# Stepwise substitutions in a nanobody against a Plantactinospora STAS domain-containing protein

Target, a STAS domain-containing protein from Plantactinospora: MVMTAGPLRVDVVERDRPSVTLRLAGDLAFDTSAQLLRAAERLLAEGYCRLRIDLAALRLCDSSGLSALIEVHHAARDAGGWMRPVGPSRPLLGLFARTGLDRVFLLDGTPVGDRATG

Starting nanobody: QVQLVESGGGLVQAGGSLRLSCAASGSISNIYAMGWYRQAPGKQRELVATILSAGGIIYADSVKGRFTISRDNAKNTVYLQMNSLKPEDTAVYYCRHDAGSPYDGVAYWGQGTQVTVSS

This is the structural model for those sequences.
């Protein structure tokens, strides 16, 4: 069955506890955001609290997709870690900047782990 | 032309609270994000909080746990409840709405409201 926004694939491509990298491909939107959330919840339960989310193959991200990334960010912080997007396209970087998410996701800097673990 | 108008700023002692509101003077279609930014003298404007139309909320670390952003979508109004205020929260606070498509949208800014926290 084809979803309206197209499918999302979520792959675990690297594990190095407590760090893990998830690769997203396709559309992160209303119909698909739960796939990301479930994958992140499972990895957090397994002790992976430092999540790199590789966005290089992401085609679409709408407000629901951004909200899902924010939920992963909060869940990782609550577990004492962080979430960091990796490789967002130039248009997606612009969207992060317009919404202020680039300041929180730490796209180019040290994670705020020392404040989050306090 | 739509304008955003902030209210609720003022002078307050450290430890006190203020509630900011931001309303649009007209209709804005397809708002996907509403937020608050602040600028202290001599500093760059910085994010305080953002709330997405789909419900996602993000806070700057410096205000997390003390400030709460909320919205009324029927009125296109965003609020910032500021508790446990500190002198370093002193700044002009600006409301921002992002509308249109996420990749090809328009930003609306308010004129700002002064918040001053005395020790």
């Amino acid at each position: 069955m084809v979803m309206t926004a197209g499918p999302l694939r979520v792959d675990v491509v690297e594990r190095d506890r407590p760090s893990v990298t998830l690769r997203l491909a396709g559309d992160l939107a209303f119909d698909t955001s739960a796939q990301l959330l479930r994958a992140a919840e499972r990895l957090l339960a397994e002790g992976y609290c430092r999540l790199r989310i590789d966005l290089a193959a992401l085609r679409l991200c709408d407000s629901s997709g951004l909200s899902a990334l924010i939920e992963v960010h909060h869940a990782a912080r609550d577990a004492g870690g962080w979430m960091r997007p990796v490789g967002p396209s130039r248009p997606l970087l612009g969207l992060f900047a317009r919404t202020g998410l680039d300041r929180v996701f730490l796209l180019d800097g040290t994670p705020v782990g020392d404040r989050a673990t306090g | 032309q739509v304008q955003l108008v902030e209210s609720g700023g003022g002078l307050v002692q450290a430890g006190g609270s203020l509630r900011l509101s931001c309303a649009a003077s007209g209709s804005i279609s397809n708002i996907y994000a509403m937020g608050w930014y602040r600028q202290a003298p001599g500093k760059q404007r910085e994010l305080v909080a953002t709330i997405l139309s789909a419900g996602g909320i993000i806070y700057a670390d410096s205000v997390k746990g003390r400030f709460t952003i909320s919205r009324d979508n029927a009125k296109n109004t965003v609020y910032l409840q500021m508790n446990s205020l500190k002198p370093e929260d002193t700044a002009v606070y600006y409301c921002r709405h992002d509308a249109g498509s996420p990749y090809d949208g328009v930003a609306y800014w308010g004129q700002g409201t002064q918040v001053t926290v005395s020790s």

The target site was mostly helical, taking in residues from Ser63 to Arr77 and from Pro91 to Val104, along with the loop from Arg59 to Asp62. Residues are numbered sequentially along each chain, not by an antibody scheme.

All structures and binding outcomes described here came from computation, and none was measured. At each step, a script made a substitution in the best nanobody so far, called the template.

## 1. Serine in place of Gly56

In CDR2, the backbone of Gly56 hydrogen-bonded to target Ser67. The serine variant scored below the template. It could not be placed reliably on the target, so no contacts were available to explain the result.

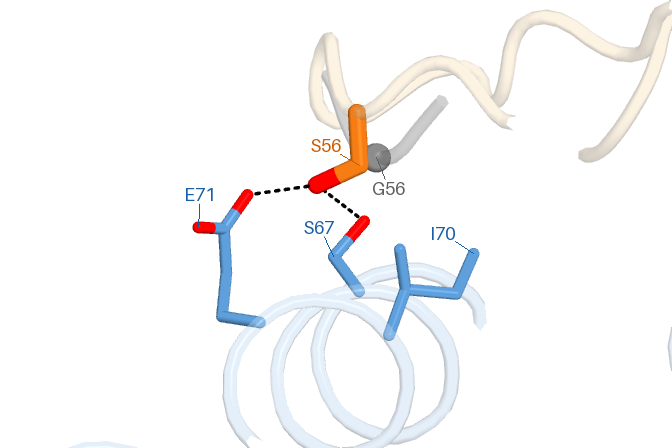
Serine (orange) in place of Gly56 (gray), with target Ser67, Ile70 and Glu71 in blue. Only one of the repeated predictions is pictured each time, with dashes for its possible hydrogen bonds; the text follows the consensus of the predictions, so the two can differ.

## 2. Methionine in place of Pro102

Pro102, in CDR3, rested against target Asp62 and Leu95, and its backbone hydrogen-bonded to target Arg98. Predicted binding was improved, and this variant became the template.

Met102 kept the backbone bond and touched target Leu60, Cys61, Pro91, Leu92 and Leu95. Binder Tyr103 left target Leu92 and Leu95 and moved its hydrogen bond from the backbone of target Cys61 to that of Arg59. The long, flexible methionine probably fitted this hydrophobic patch better than proline did.

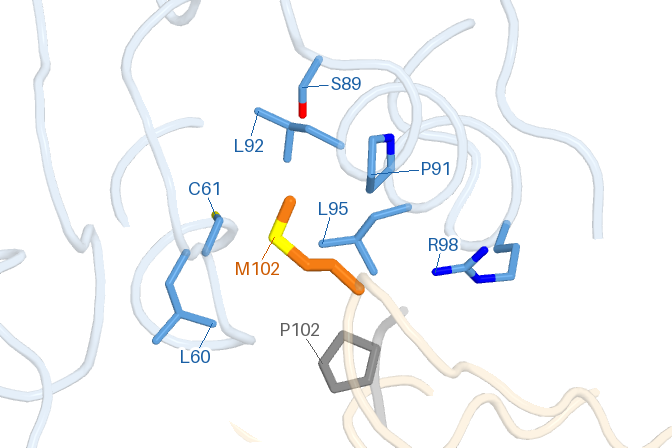
Methionine in place of Pro102, with target Leu60, Cys61, Pro91, Leu92, Leu95 and Arg98.

## 3. Tryptophan in place of Met102

Met102 lay in the patch around target Leu60, Leu92 and Leu95. Tryptophan was inferior by the score, although it retained methionine's contacts and also reached target Arg59. A rigid ring system may have conformed to the patch less well than a flexible chain.

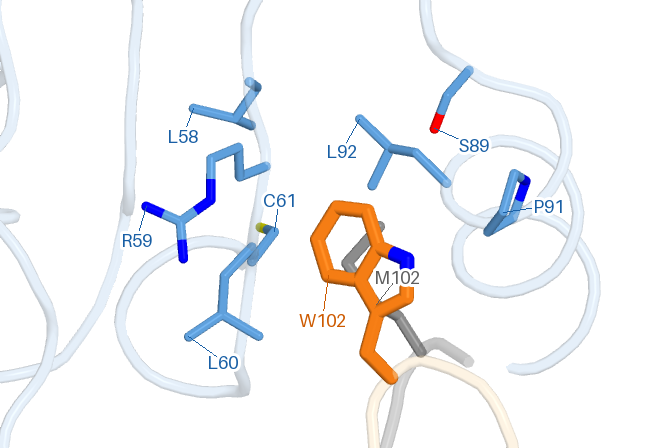
Tryptophan in place of Met102, with target Arg59, Leu60, Cys61, Pro91 and Leu92.

## 4. Isoleucine in place of Tyr103

Tyr103, in CDR3, hydrogen-bonded to the backbone of target Arg59 and leaned on target Pro91. Predicted binding was greatly reduced. Isoleucine still touched Pro91 but had no hydroxyl to make the bond, and binder Tyr32 lost contact with target Thr99. Tyrosine's reach and polar tip both seemed useful here.

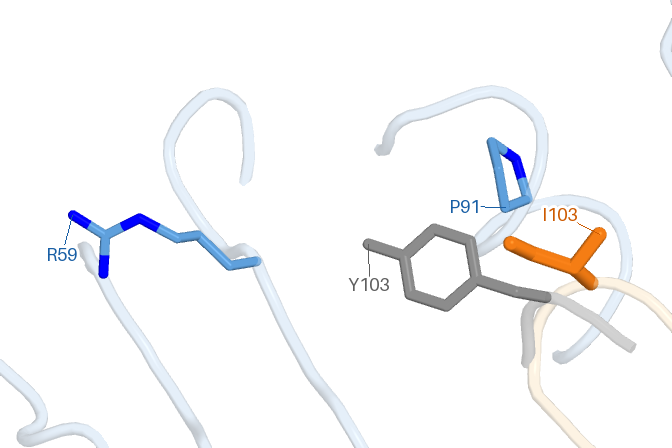
Isoleucine in place of Tyr103, with target Arg59 and Pro91.

## 5. Phenylalanine in place of Leu52

Leu52 of CDR2 sat against target Leu66, Ser67 and Ile70. The calculation disfavored phenylalanine. The ring gained target Thr99 and Leu101 while giving up Ser67, which suggested that shape mattered more on this largely nonpolar surface than added bulk.

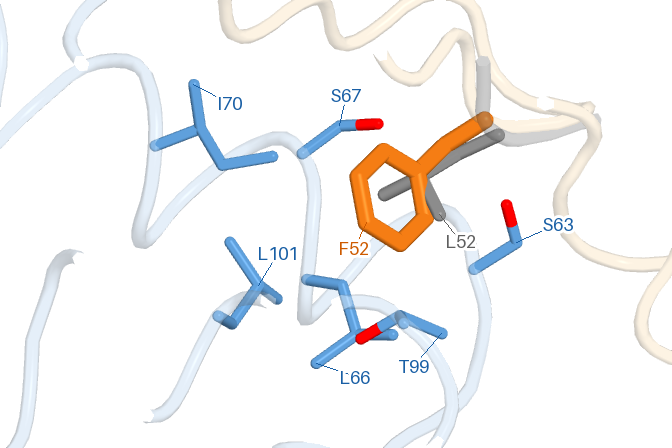
Phenylalanine in place of Leu52, with target Leu66, Ser67, Ile70, Thr99 and Leu101.

## 6. Alanine in place of Ile58

In the template, Ile58 of CDR2 contacted target Ile70, Leu101 and Val104. The alanine variant scored far above the template and replaced it.

Ala58 touched only target Val104, while binder Leu52 gained contact with target Thr99. Isoleucine may have crowded the interface, so that trimming it let CDR2 settle more comfortably. A residue's many contacts were thus no guarantee that it helped.

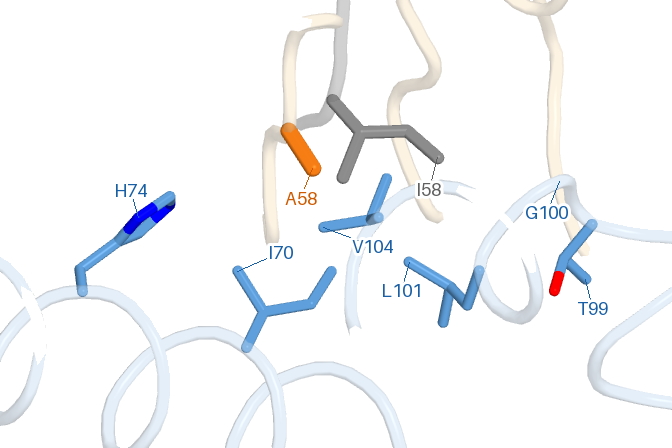
Alanine in place of Ile58, with target Ile70, Thr99, Leu101 and Val104.

## 7. Serine in place of Gly56

With Met102 and Ala58 now in the template, Gly56 still made its backbone hydrogen bond to target Ser67. Serine again reduced predicted binding.

This time it was modelled hydrogen-bonding to target Ser67 and Glu71 and touching Ile70, while binder Tyr32 lost its bond to the backbone of target Ser63. Making room for a side chain probably disturbed the neighboring interface.

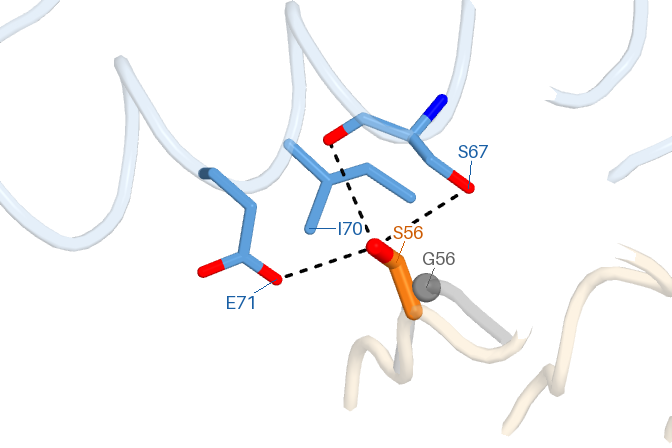
Serine in place of Gly56, with target Ser67, Ile70 and Glu71.

## 8. Tryptophan in place of Val106

Val106, in CDR3, had no persistent contact with the target. Tryptophan was superior by the score and was carried forward. It made no lasting contact either, so the contacts did not explain the gain. An effect on the conformation of CDR3 was one possibility.

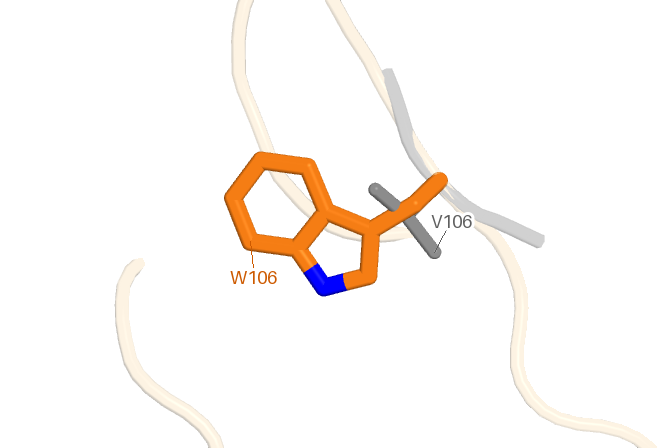
Tryptophan in place of Val106, with no target residue near enough to be drawn.

## 9. Glutamine in place of Arg96

Arg96 of CDR3 lay against target Arg98 and hydrogen-bonded to its backbone. Predicted binding was essentially unchanged, and the template kept arginine. Glutamine preserved the bond without the packing, suggesting that the packing added little or that removing a like charge offset its loss.

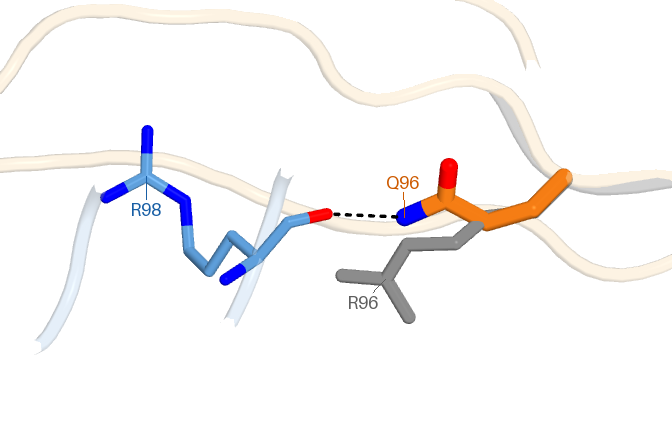
Glutamine in place of Arg96, with target Arg98.

## 10. Tyrosine in place of Ala33

Ala33, in CDR1, touched target Thr99. The calculation strongly disfavored tyrosine, which reached no additional target residue. Binder Ser53 gained a backbone hydrogen bond to target Ser63, but binder Tyr32 lost its bond to the backbone of target Cys61. The large ring probably displaced its neighbors.

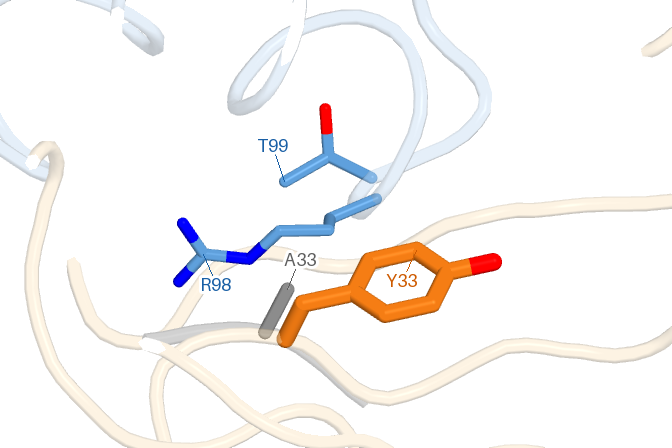
Tyrosine in place of Ala33, with target Arg98 and Thr99.

## 11. Aspartate in place of Gly100

The binder's Gly100, in CDR3, only grazed target Arg98. The aspartate variant scored far below the template, despite forming a salt bridge with that arginine. The contacts did not account for this. The loop may have needed glycine's backbone freedom, or the cost of stripping water from the new charge may have outweighed the bridge.

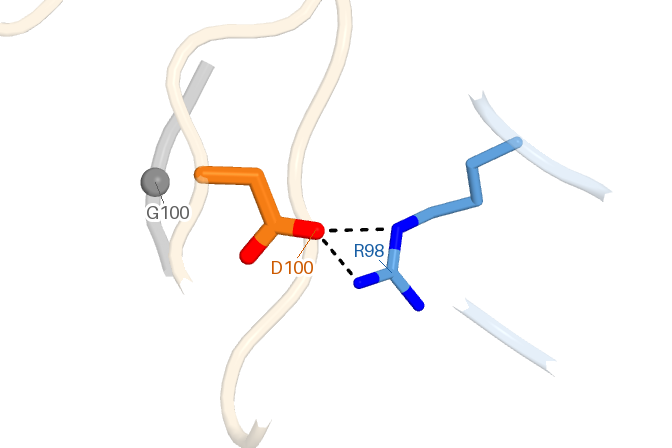
Aspartate in place of binder Gly100, with target Arg98.

## 12. Tryptophan in place of Ile57

Ile57 of CDR2 hydrogen-bonded through its backbone to target His74. Predicted binding was reduced. Tryptophan kept the bond and added packing against His74, and binder Tyr32 and Ser53 gained backbone bonds to target Ser63. These apparent gains left the decline unexplained.

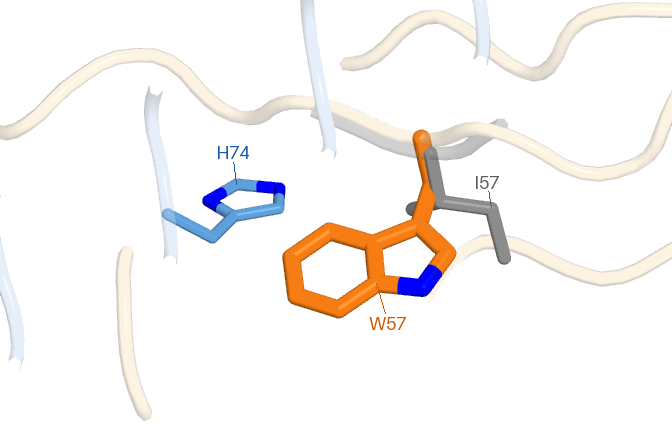
Tryptophan in place of Ile57, with target His74.

## 13. Proline in place of Ala54

Ala54, in CDR2, rested on target Ser63 and Ser64. By the score, proline was inferior. It touched the same serines, but binder Leu52 lost contact with target Thr99, and binder Ser53 lost its hydrogen bond to target Ser63. Proline's constrained backbone may have reshaped the loop.

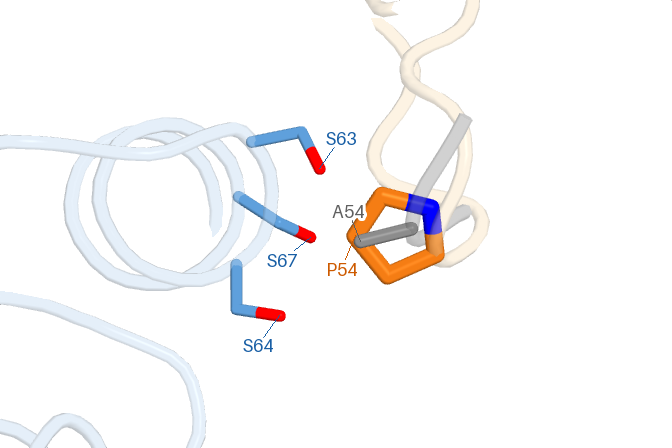
Proline in place of Ala54, with target Ser63, Ser64 and Ser67.

## 14. Threonine in place of Gly56

Gly56 met the target through its backbone bond to Ser67. With threonine, predicted binding was sharply reduced. Thr56 hydrogen-bonded to target Ser67 and touched Ile70, and binder Ser53 gained a backbone bond to target Ser63.

However, binder Tyr32 lost its bond to target Ser63, and binder Leu52 and Ala54 parted from target Thr99 and Ser64, respectively. Together with the serine results, this suggested a tight space that tolerated a branched side chain least of all.

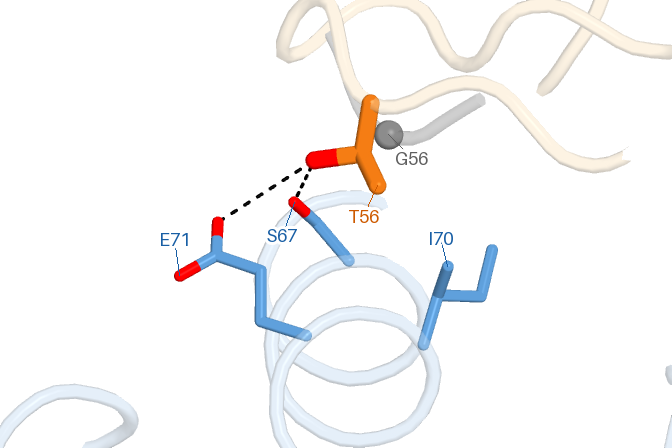
Threonine in place of Gly56, with target Ser67, Ile70 and Glu71.

## 15. Leucine in place of Ala54

Ala54 remained against target Ser63 and Ser64 in the template. Leucine was far inferior by the score. It kept those contacts and added a backbone hydrogen bond to target Ser63, so no lost interaction explained the drop. A large hydrophobic group was perhaps poorly suited to these small polar residues.

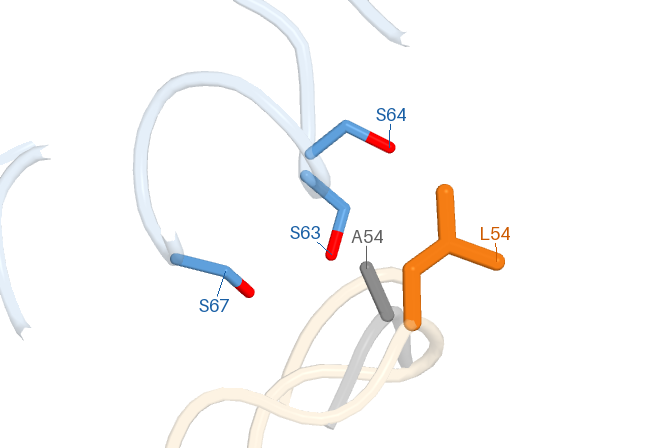
Leucine in place of Ala54, with target Ser63, Ser64 and Ser67.

## 16. Alanine in place of Gly105

Gly105, in CDR3, made only glancing contact with target Arg98. Alanine was disfavored by the calculation. It packed against that arginine, and binder Tyr37 hydrogen-bonded to the arginine's backbone.

Binder Tyr32 and Ser53 gained backbone bonds to target Ser63, but Tyr32 lost its hold on target Cys61 and Asp62. The added methyl group may have tilted the nanobody away from that loop.

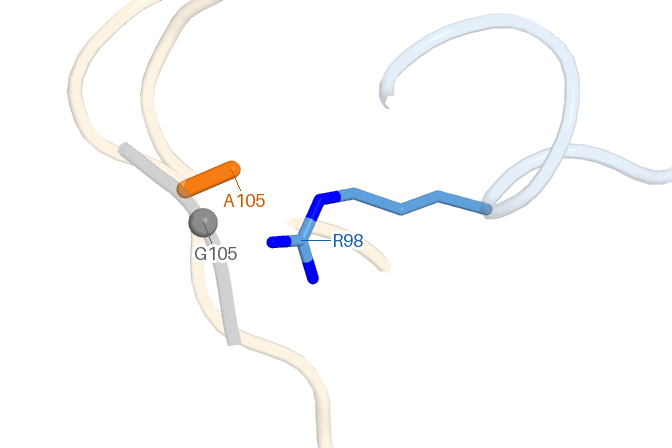
Alanine in place of Gly105, with target Arg98.

## The resulting design

The best nanobody overall: QVQLVESGGGLVQAGGSLRLSCAASGSISNIYAMGWYRQAPGKQRELVATILSAGGIAYADSVKGRFTISRDNAKNTVYLQMNSLKPEDTAVYYCRHDAGSMYDGWAYWGQGTQVTVSS

It carried alanine in place of Ile58, methionine in place of Pro102 and tryptophan in place of Val106. It scored far above the starting design, and its interface was predicted with confidence.

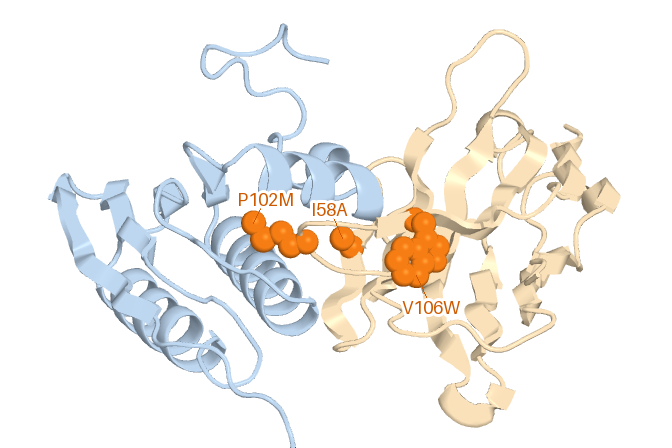
The final complex, with the target in pale blue, the nanobody in pale orange, and its Ala58, Met102 and Trp106 side chains as orange spheres.

## What the predictions favored against this target

In CDR3, the predictions favored a flexible hydrophobic side chain at binder position 102, where methionine covered the patch around target Leu60, Leu92 and Leu95. Beside it, they favored tyrosine at 103, bonded to the target backbone. Position 96 accepted either arginine or glutamine, and tryptophan was preferred to valine at 106 without steady target contact.

In CDR1 and CDR2, the calculation favored modest size: alanine at 33, 54 and 58, glycine at 56, and leucine at 52 and isoleucine at 57 over the aromatic residues tried.

Several untested positions also carried the modelled interface. Binder Tyr32 hydrogen-bonded to the target backbone from Cys61 to Ser63 and lay against target Leu66, Leu95 and Thr99. Binder Thr50 and Ser53 supplied further hydrogen bonds, and binder Asp61 and Asp98 formed salt bridges with target Arg77 and Arg98, respectively.

The predictions argued against enlarging the small interface residues, replacing binder glycines 56, 100 or 105, and trusting a new contact for its own sake. Added packing, new hydrogen bonds and even a salt bridge all appeared in variants with reduced predicted binding.